Interviewer: The target is the regulatory protein RecX from a Bacteroidales bacterium: MGAINHEEYSKALNRVASYCSKAERSKWDVMQRLAKFDLSAIEKNKIILWLENEQFLDEKRFCKAFVNDKVTFSRWGRLKIKQGLLQKRIDSVLIEEALENMDRKVYMENLSILIQRKIKSLKMKPEENHSQTQAKVIRYVANRGFLFSEIEHALQNSGISFDFTW

The starting design is an 88-residue minibinder: SEDDEDLTPEEKKRKKLIKILEKKQNKFLKRLFGDDDDDDDDDDDDEDNFENDEEFDLFMAINRLLESVEAGSIDIDKAWRYYDRYLA

This is the structural model for those sequences.
């Protein structure tokens, strides 16, 4: 390691500042980019602190952008979004805050669209009964990360009732 | 919280069970969605990440119990008996 390489440090800082200016980034994402440079852990942490102080990097903004992106463009359920943020090493408190603040109208509309799409697909297989259709629909949207309470609510709004008690 | 001594016995039972169920849920989420970040999920209706029906049932049971315990819609002693019998 030896002495600090001011050229390498400055090159890395400029590269990751540019990276952050193009989209919201997690601290984890920036650290992966910094790993490609010959920098000490201390130097990498100095770059992170600088990015945060200059507002290039903000994990709350990242979480909001991530949730919005996955809700708007990917129609993910909250459990799948949660895993995506856990994979980015986001603190659980920030994750729950971001999920609480999502656009719930768009989120539930996505779930309804996915349910109707799956029901329509299954009606092209007329040998299946109502119970089999319901089970396949629940499994389909559960695999996209939607909570059971959300699925239950959306199915009730489509005229499908559940009989679940503990 | 370090203030657990201010909690009633019922609140302590609830907090403990929630922690256990969240840990189990997160383990499932990592297994099911861990490498699925930029993939398009809308191409195959019958494909899913569950190994078998028992795994799916376990996942749903964990999620439903956790939601019920958090919402207070299940008696906590009944929730613990269910957990001990079926999910432990």
């Amino acid at each position: 390691m030896g002495a600090i390489n001011h050229e390498e440090y400055s090159k890395a800082l400029n590269r990751v500042a540019s990276y952050c200016s193009k989209a919201e980034r997690s601290k984890w994402d920036v650290m992966q980019r910094l790993a490609k440079f010959d920098l000490s852990a201390i130097e990498k942490n100095k770059i992170i602190l600088w990015l945060e102080n200059e507002q290039f990097l903000d994990e709350k903004r990242f979480c909001k952008a991530f949730v919005n992106d996955k809700v708007t463009f990917s129609r993910w359920g909250r459990l799948k979004i949660k895993q995506g943020l856990l994979q980015k090493r986001i603190d659980s408190v920030l994750i729950e805050e971001a999920l609480e603040n999502m656009d719930r109208k768009v989120y539930m509309e996505n779930l309804s669209i996915l349910i109707q799409r799956k029901i329509k697909s299954l009606k092209m297989k007329p040998e299946e009964n109502h119970s089999q259709t319901q089970a396949k629909v629940i499994r389909y949207v559960a695999n996209r990360g939607f909570l059971f309470s959300e699925i239950e609510h959306a199915l009730q709004n489509s005229g499908i009732s559940f009989d679940f008690t503990w | 919280s370090e203030d657990d001594e201010d909690l009633t016995p019922e609140e302590k039972k609830r907090k403990k069970l929630i922690k256990i169920l969240e840990k189990k849920q997160n383990k499932f989420l990592k297994r099911l969605f861990g490498d699925d970040d930029d993939d398009d999920d809308d191409d195959d209706d019958d494909e899913d990440n569950f190994e078998n029906d028992e795994e799916f049932d376990l996942f749903m049971a964990i999620n439903r119990l956790l939601e019920s315990v958090e919402a207070g819609s299940i008696d906590i002693d009944k929730a613990w008996r269910y957990y001990d019998r079926y999910l432990a």

How does it sit?

Designer: Its first helix sets Leu29 and Phe33 against the target around Leu79 and Gln83. An acidic loop passes target Arg139 and Asn143, and the later helices gather around target Trp166. Every structure and outcome here is computed, without experimental confirmation.

Interviewer: What is the verdict on p.Phe50Leu, p.Glu67Gln and p.Ile74Tyr together?

Designer: Binder Phe50 rests on target Arg139 and Asn143, Glu67 hydrogen-bonds to target Phe148 and Ser149, and Ile74 meets target Trp166. The prediction is strongly unfavourable, so the starting design stays. No reliable pose emerges to explain why.

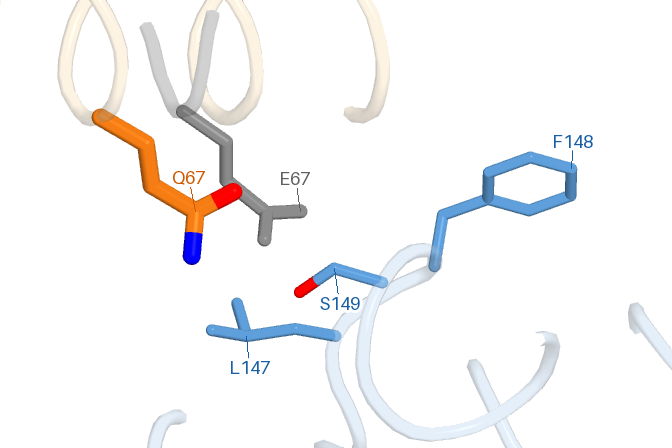
The p.Glu67Gln site, with the old side chain gray, the new one orange, and target Leu147, Phe148 and Ser149 blue. In every panel, a dashed line is a polar contact in that particular model; a bond that most other predictions lack is treated as absent in the text.

Interviewer: Is a mutant with p.Phe33Trp and p.Asp42Gly stronger, weaker or unchanged?

Designer: Phe33 nestles among target Leu79, Lys80, Gln83, Asn143 and Gly145, while Asp42 grazes target Arg117 and Arg144. Stronger, as predicted by the model, and it becomes the current lead. Trp33 keeps that packing and hydrogen-bonds to the target's Asn143 backbone, and Gly42's backbone bonds to target Arg144. Tryptophan's ring NH and glycine's flexibility could each contribute.

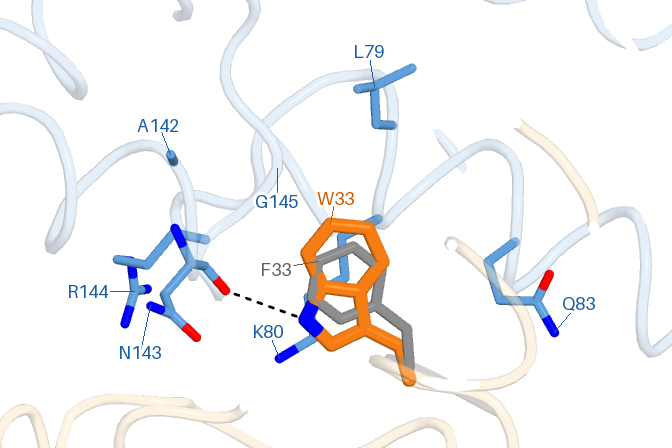
The p.Phe33Trp substitution among target Leu79, Lys80, Gln83, Asn143 and Gly145.

Interviewer: Tighter or looser with p.Asp36Val, p.Glu47Val and p.Asn49Tyr?

Designer: In the loop, Asp36 forms a salt bridge with target Lys80, Glu47 brushes target Asn143, and Asn49 bonds to that asparagine through its backbone. Predicted tighter, so all three carry forward. Val36 packs against target Trp76 and Lys80, while the other positions keep their contacts. Nonpolar packing may suit this patch better than a charge pair, though no substitution is isolated.

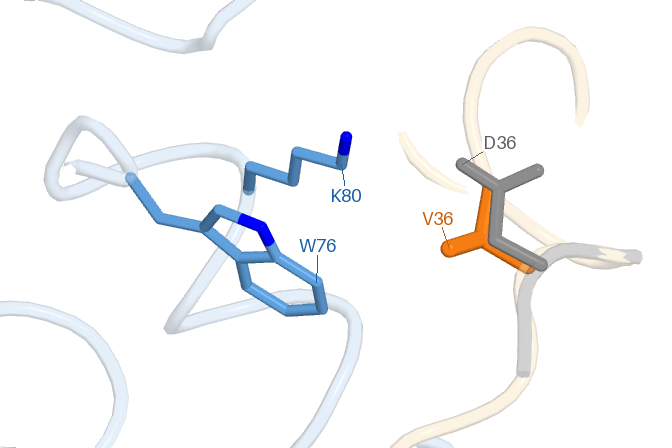
The p.Asp36Val substitution beside target Trp76 and Lys80.

Interviewer: Do p.Asn26Leu, p.Asp44Asn and p.Ser68Ala raise, lower or preserve binding?

Designer: Asn26, in the first helix, hydrogen-bonds to target Lys82, and Ser68, in the second, to target Trp166. Loop residue Asp44 has no steady partner. Predicted binding is about preserved, and the current lead stays. Both bonds go, so they seem dispensable. Leu26 and Asn44 only skim the target, while Ala68 still lies against Trp166.

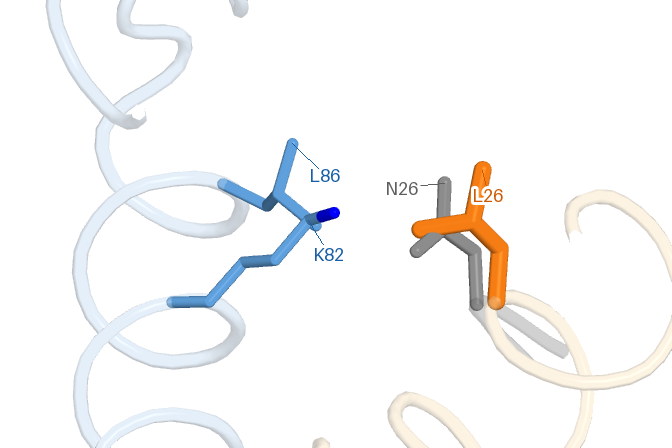
The p.Asn26Leu substitution beside target Lys82 and Leu86.

Interviewer: Your verdict on p.Gln25Val with p.Trp33Asp?

Designer: Gln25 hydrogen-bonds to target Lys82, and Trp33 spans the target's Leu79 and Asn143 regions. Strongly unfavourable; predicted binding plunges. There is no trustworthy pose, but trading a large ring for a small charged group plausibly empties that site. Val25 may share the blame.

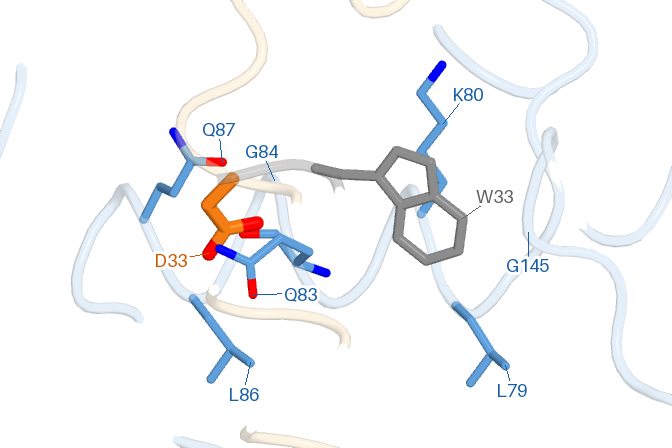
The p.Trp33Asp mutant laid onto the earlier pose, near target Leu79, Lys80 and Gln83.

Interviewer: Stronger, weaker or no change for p.Asn26Leu, p.Asp37Ser and p.Asp84Asn?

Designer: Asn26 bonds to target Lys82, Asp37 brushes target Trp76, and Asp84, in the third helix, makes no lasting contact. Essentially no predicted change, so none is kept. Leu26 again gives up the bond at little apparent cost, and the other positions remain peripheral.

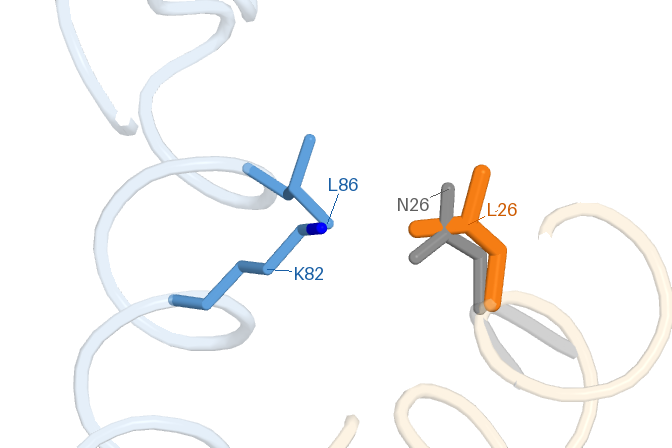
Target Lys82 and Leu86 around p.Asn26Leu.

Interviewer: Is the p.Lys30Arg and p.Gly72Glu mutant tighter or looser?

Designer: Lys30's backbone bonds to target Gln83, and loop residue Gly72 has no regular partner. Neither; modelled affinity roughly matches the current lead, which stays. Arg30 keeps the bond, probably because it needs no particular side chain, and Glu72 adds no contact.

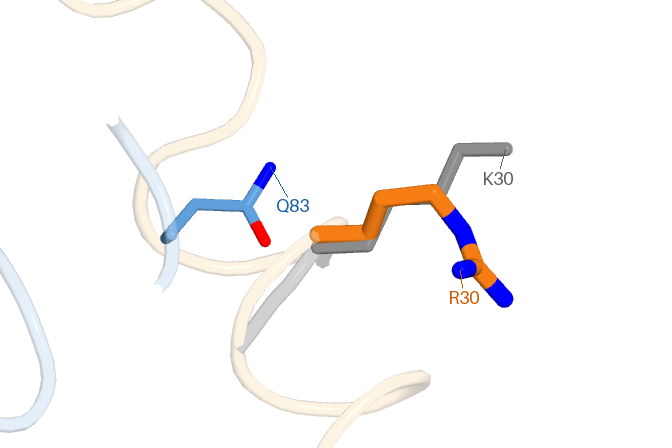
The p.Lys30Arg substitution beside target Gln83.

Interviewer: Consider p.Asp48Glu with p.Phe50Leu. What happens to binding?

Designer: Asp48 pairs with target Arg139 and hydrogen-bonds to target Asn143, where Phe50 also rests. The prediction lowers it sharply. Glu48 disengages, Leu50 makes a backbone bond to Arg139 instead of packing, and binder Tyr49 loses its bond. This loop seems sensitive to side-chain length and shape, though either substitution could be responsible.

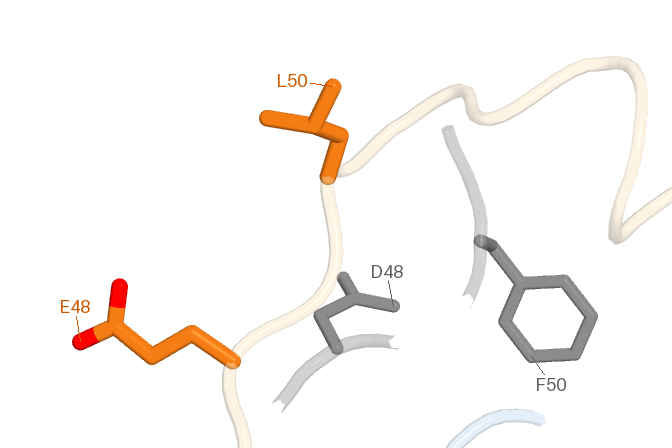
The p.Phe50Leu and p.Asp48Glu sites, with the old binder laid onto the new pose.

Interviewer: How would you judge p.Asp6Gly, p.Leu29Met and p.Ser68Ala?

Designer: Asp6 has no stable contact, Leu29 lies against target Leu79, Lys82 and Gln83, and Ser68 bonds to target Trp166. Neutral; computed binding is flat, and none carries forward. Met29 covers the same patch and Ala68 retains its packing, suggesting both are adequate stand-ins.

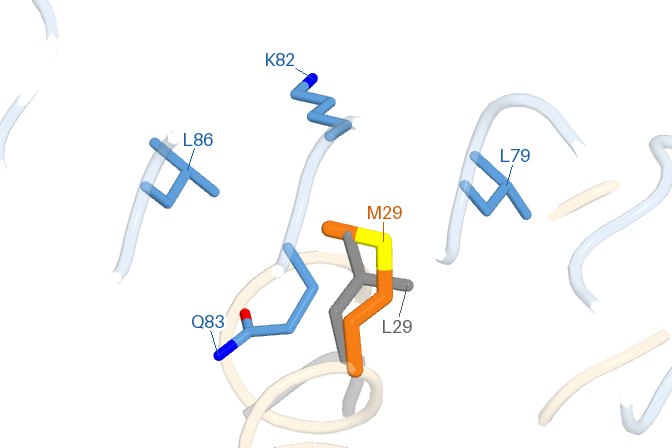
The p.Leu29Met substitution against target Leu79, Lys82 and Gln83.

Interviewer: Which bin for p.Leu29Met, p.Lys30Arg and p.Ser68Ala: stronger, weaker or no change?

Designer: Leu29 and Lys30 both meet target Gln83, and Ser68 meets target Trp166. No real change is predicted, so the current lead stands. The packing and the backbone bond at position 30 survive, which may be why.

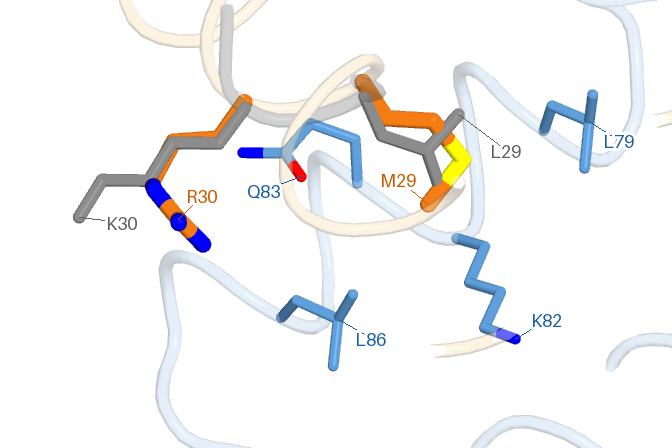
The p.Leu29Met and p.Lys30Arg substitutions near target Leu79, Lys82 and Gln83.

Interviewer: Against the current lead, do p.Asn26Phe, p.Gly34Phe and p.Ile74Leu bind tighter or looser?

Designer: Asn26 bonds to target Lys82, Gly34's backbone to target Gln87, and Ile74 touches target Trp166. Much looser in the prediction. Phe26 now leans on target Leu86, and the other two keep their contacts, but binder Gln25 and Lys30 lose hydrogen bonds. Neutral mutants lose those too, so the contacts don't explain the drop. Perhaps the turn after the first helix needs glycine.

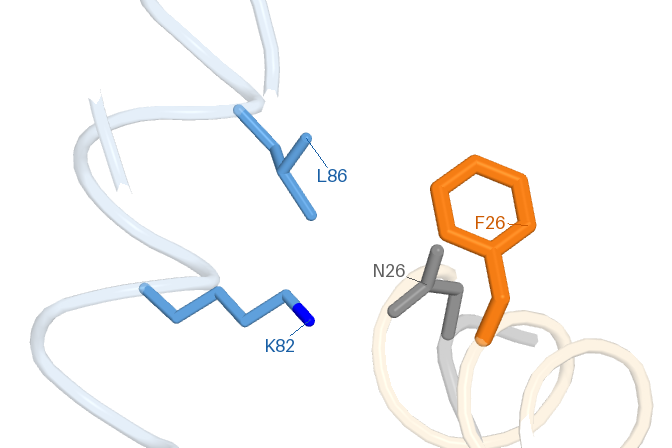
The p.Asn26Phe substitution beside target Lys82 and Leu86.

Interviewer: Do p.Asp39Ser and p.Phe50Ile raise, lower or preserve binding?

Designer: Asp39 grazes target Lys70, and Phe50 sits on target Asn143. They lower predicted binding. Like leucine, Ile50 swaps that packing for a backbone bond to target Arg139, and binder Gly34 and Gly42 lose their bonds. A flat ring may seat this loop better than a branched chain.

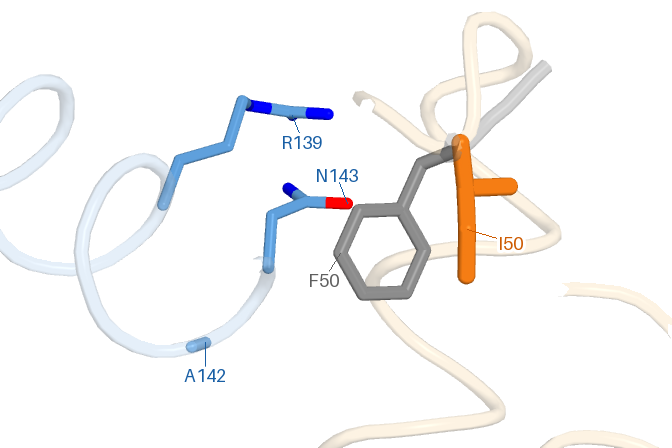
The p.Phe50Ile substitution near target Arg139, Ala142 and Asn143.

Interviewer: What verdict for p.Leu29Ile with p.Asp37Ser?

Designer: Leu29 contacts target Leu79, Lys82 and Gln83, and Asp37 skims target Trp76. Neutral by prediction, so neither is adopted. Ser37 stays marginal. Ile29 lets go of Leu79, but binder Gln25 settles against it, possibly compensating.

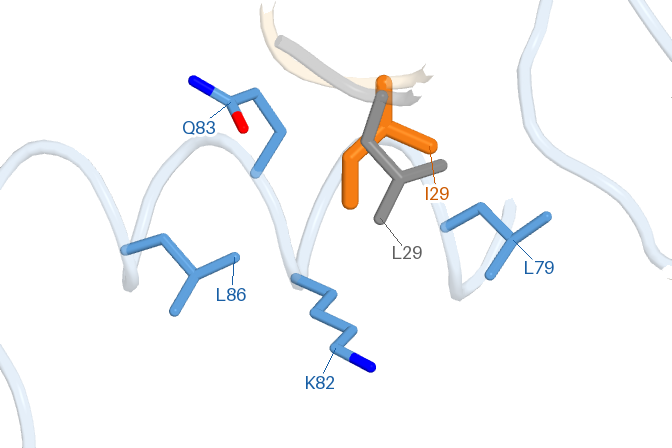
The p.Leu29Ile substitution near target Leu79, Lys82 and Gln83.

Interviewer: How would you sort p.Glu11Gln, p.Leu29Met and p.Ser68Ala?

Designer: Glu11, early in the first helix, has no steady partner, Leu29 occupies the target's Leu79 patch, and Ser68 bonds to target Trp166. Under no change in expected binding, leaving the current lead in place. Gln11 stays uninvolved, and Met29 and Ala68 again appear to supply enough packing.

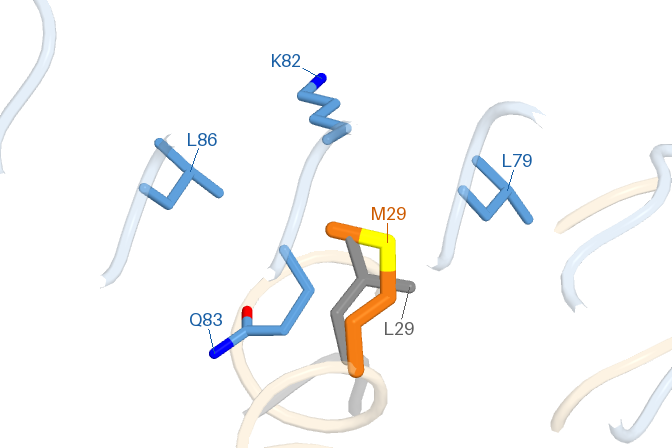
Target Leu79, Lys82 and Gln83 around p.Leu29Met.

Interviewer: Tighter or looser with p.Trp33Arg, p.Arg64Met and p.Ser68Phe?

Designer: Trp33 fills the site beside target Lys80, Arg64 lies along target Phe148, Phe164 and Trp166, and Ser68 bonds to that tryptophan. Far looser, as modelled. Arg33 merely brushes target Gln83 and Gln87, Met64 retains only Phe148, and Phe68 loses contact. Thinner packing in both regions probably matters, but the effects can't be separated.

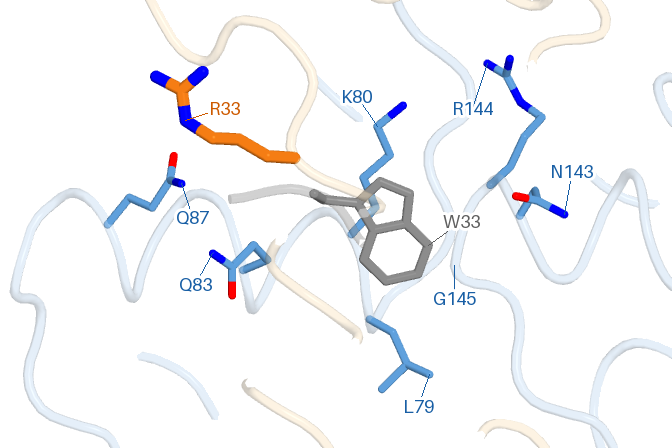
The p.Trp33Arg substitution near target Leu79, Lys80, Gln83 and Gln87.

Interviewer: Which design comes out best?

Designer: The one carrying p.Phe33Trp, p.Asp36Val, p.Asp42Gly, p.Glu47Val and p.Asn49Tyr, predicted to bind far better than the start, with a confidently modelled interface: SEDDEDLTPEEKKRKKLIKILEKKQNKFLKRLWGDVDDDDDGDDDDVDYFENDEEFDLFMAINRLLESVEAGSIDIDKAWRYYDRYLA

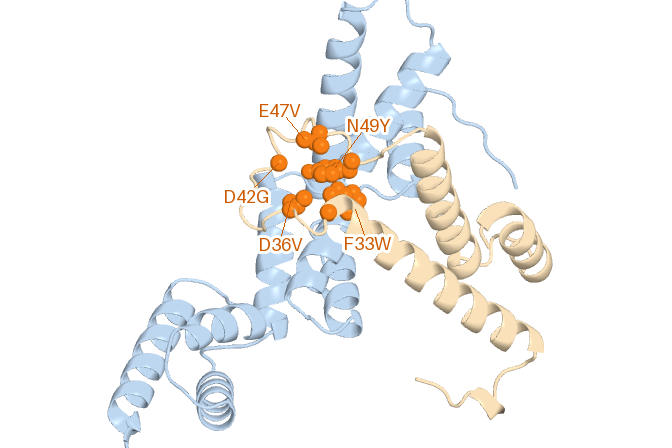
The final complex, with the target pale blue, the binder pale orange and the changed side chains as orange spheres.

Interviewer: What does this target want from a binder?

Designer: The predictions favour a large aromatic at binder position 33, with tryptophan offering both packing and a hydrogen bond. Beside it, position 29 accepts leucine, methionine or isoleucine. In the loop, they favour nonpolar Val36 against target Trp76, flexible Gly42, and acidic Asp48 with aromatic Phe50 facing target Arg139 and Asn143. Further along, the best design keeps Glu67 bonded to target Ser149, and Arg64 and Ile74 against target Trp166, with a small serine or alanine fitting at 68.

They argue against charge at 33, branched chains at 50, and possibly bulky rings at 26, 34, 68 or 74. Since the substitutions always come in groups, each of these preferences remains an inference.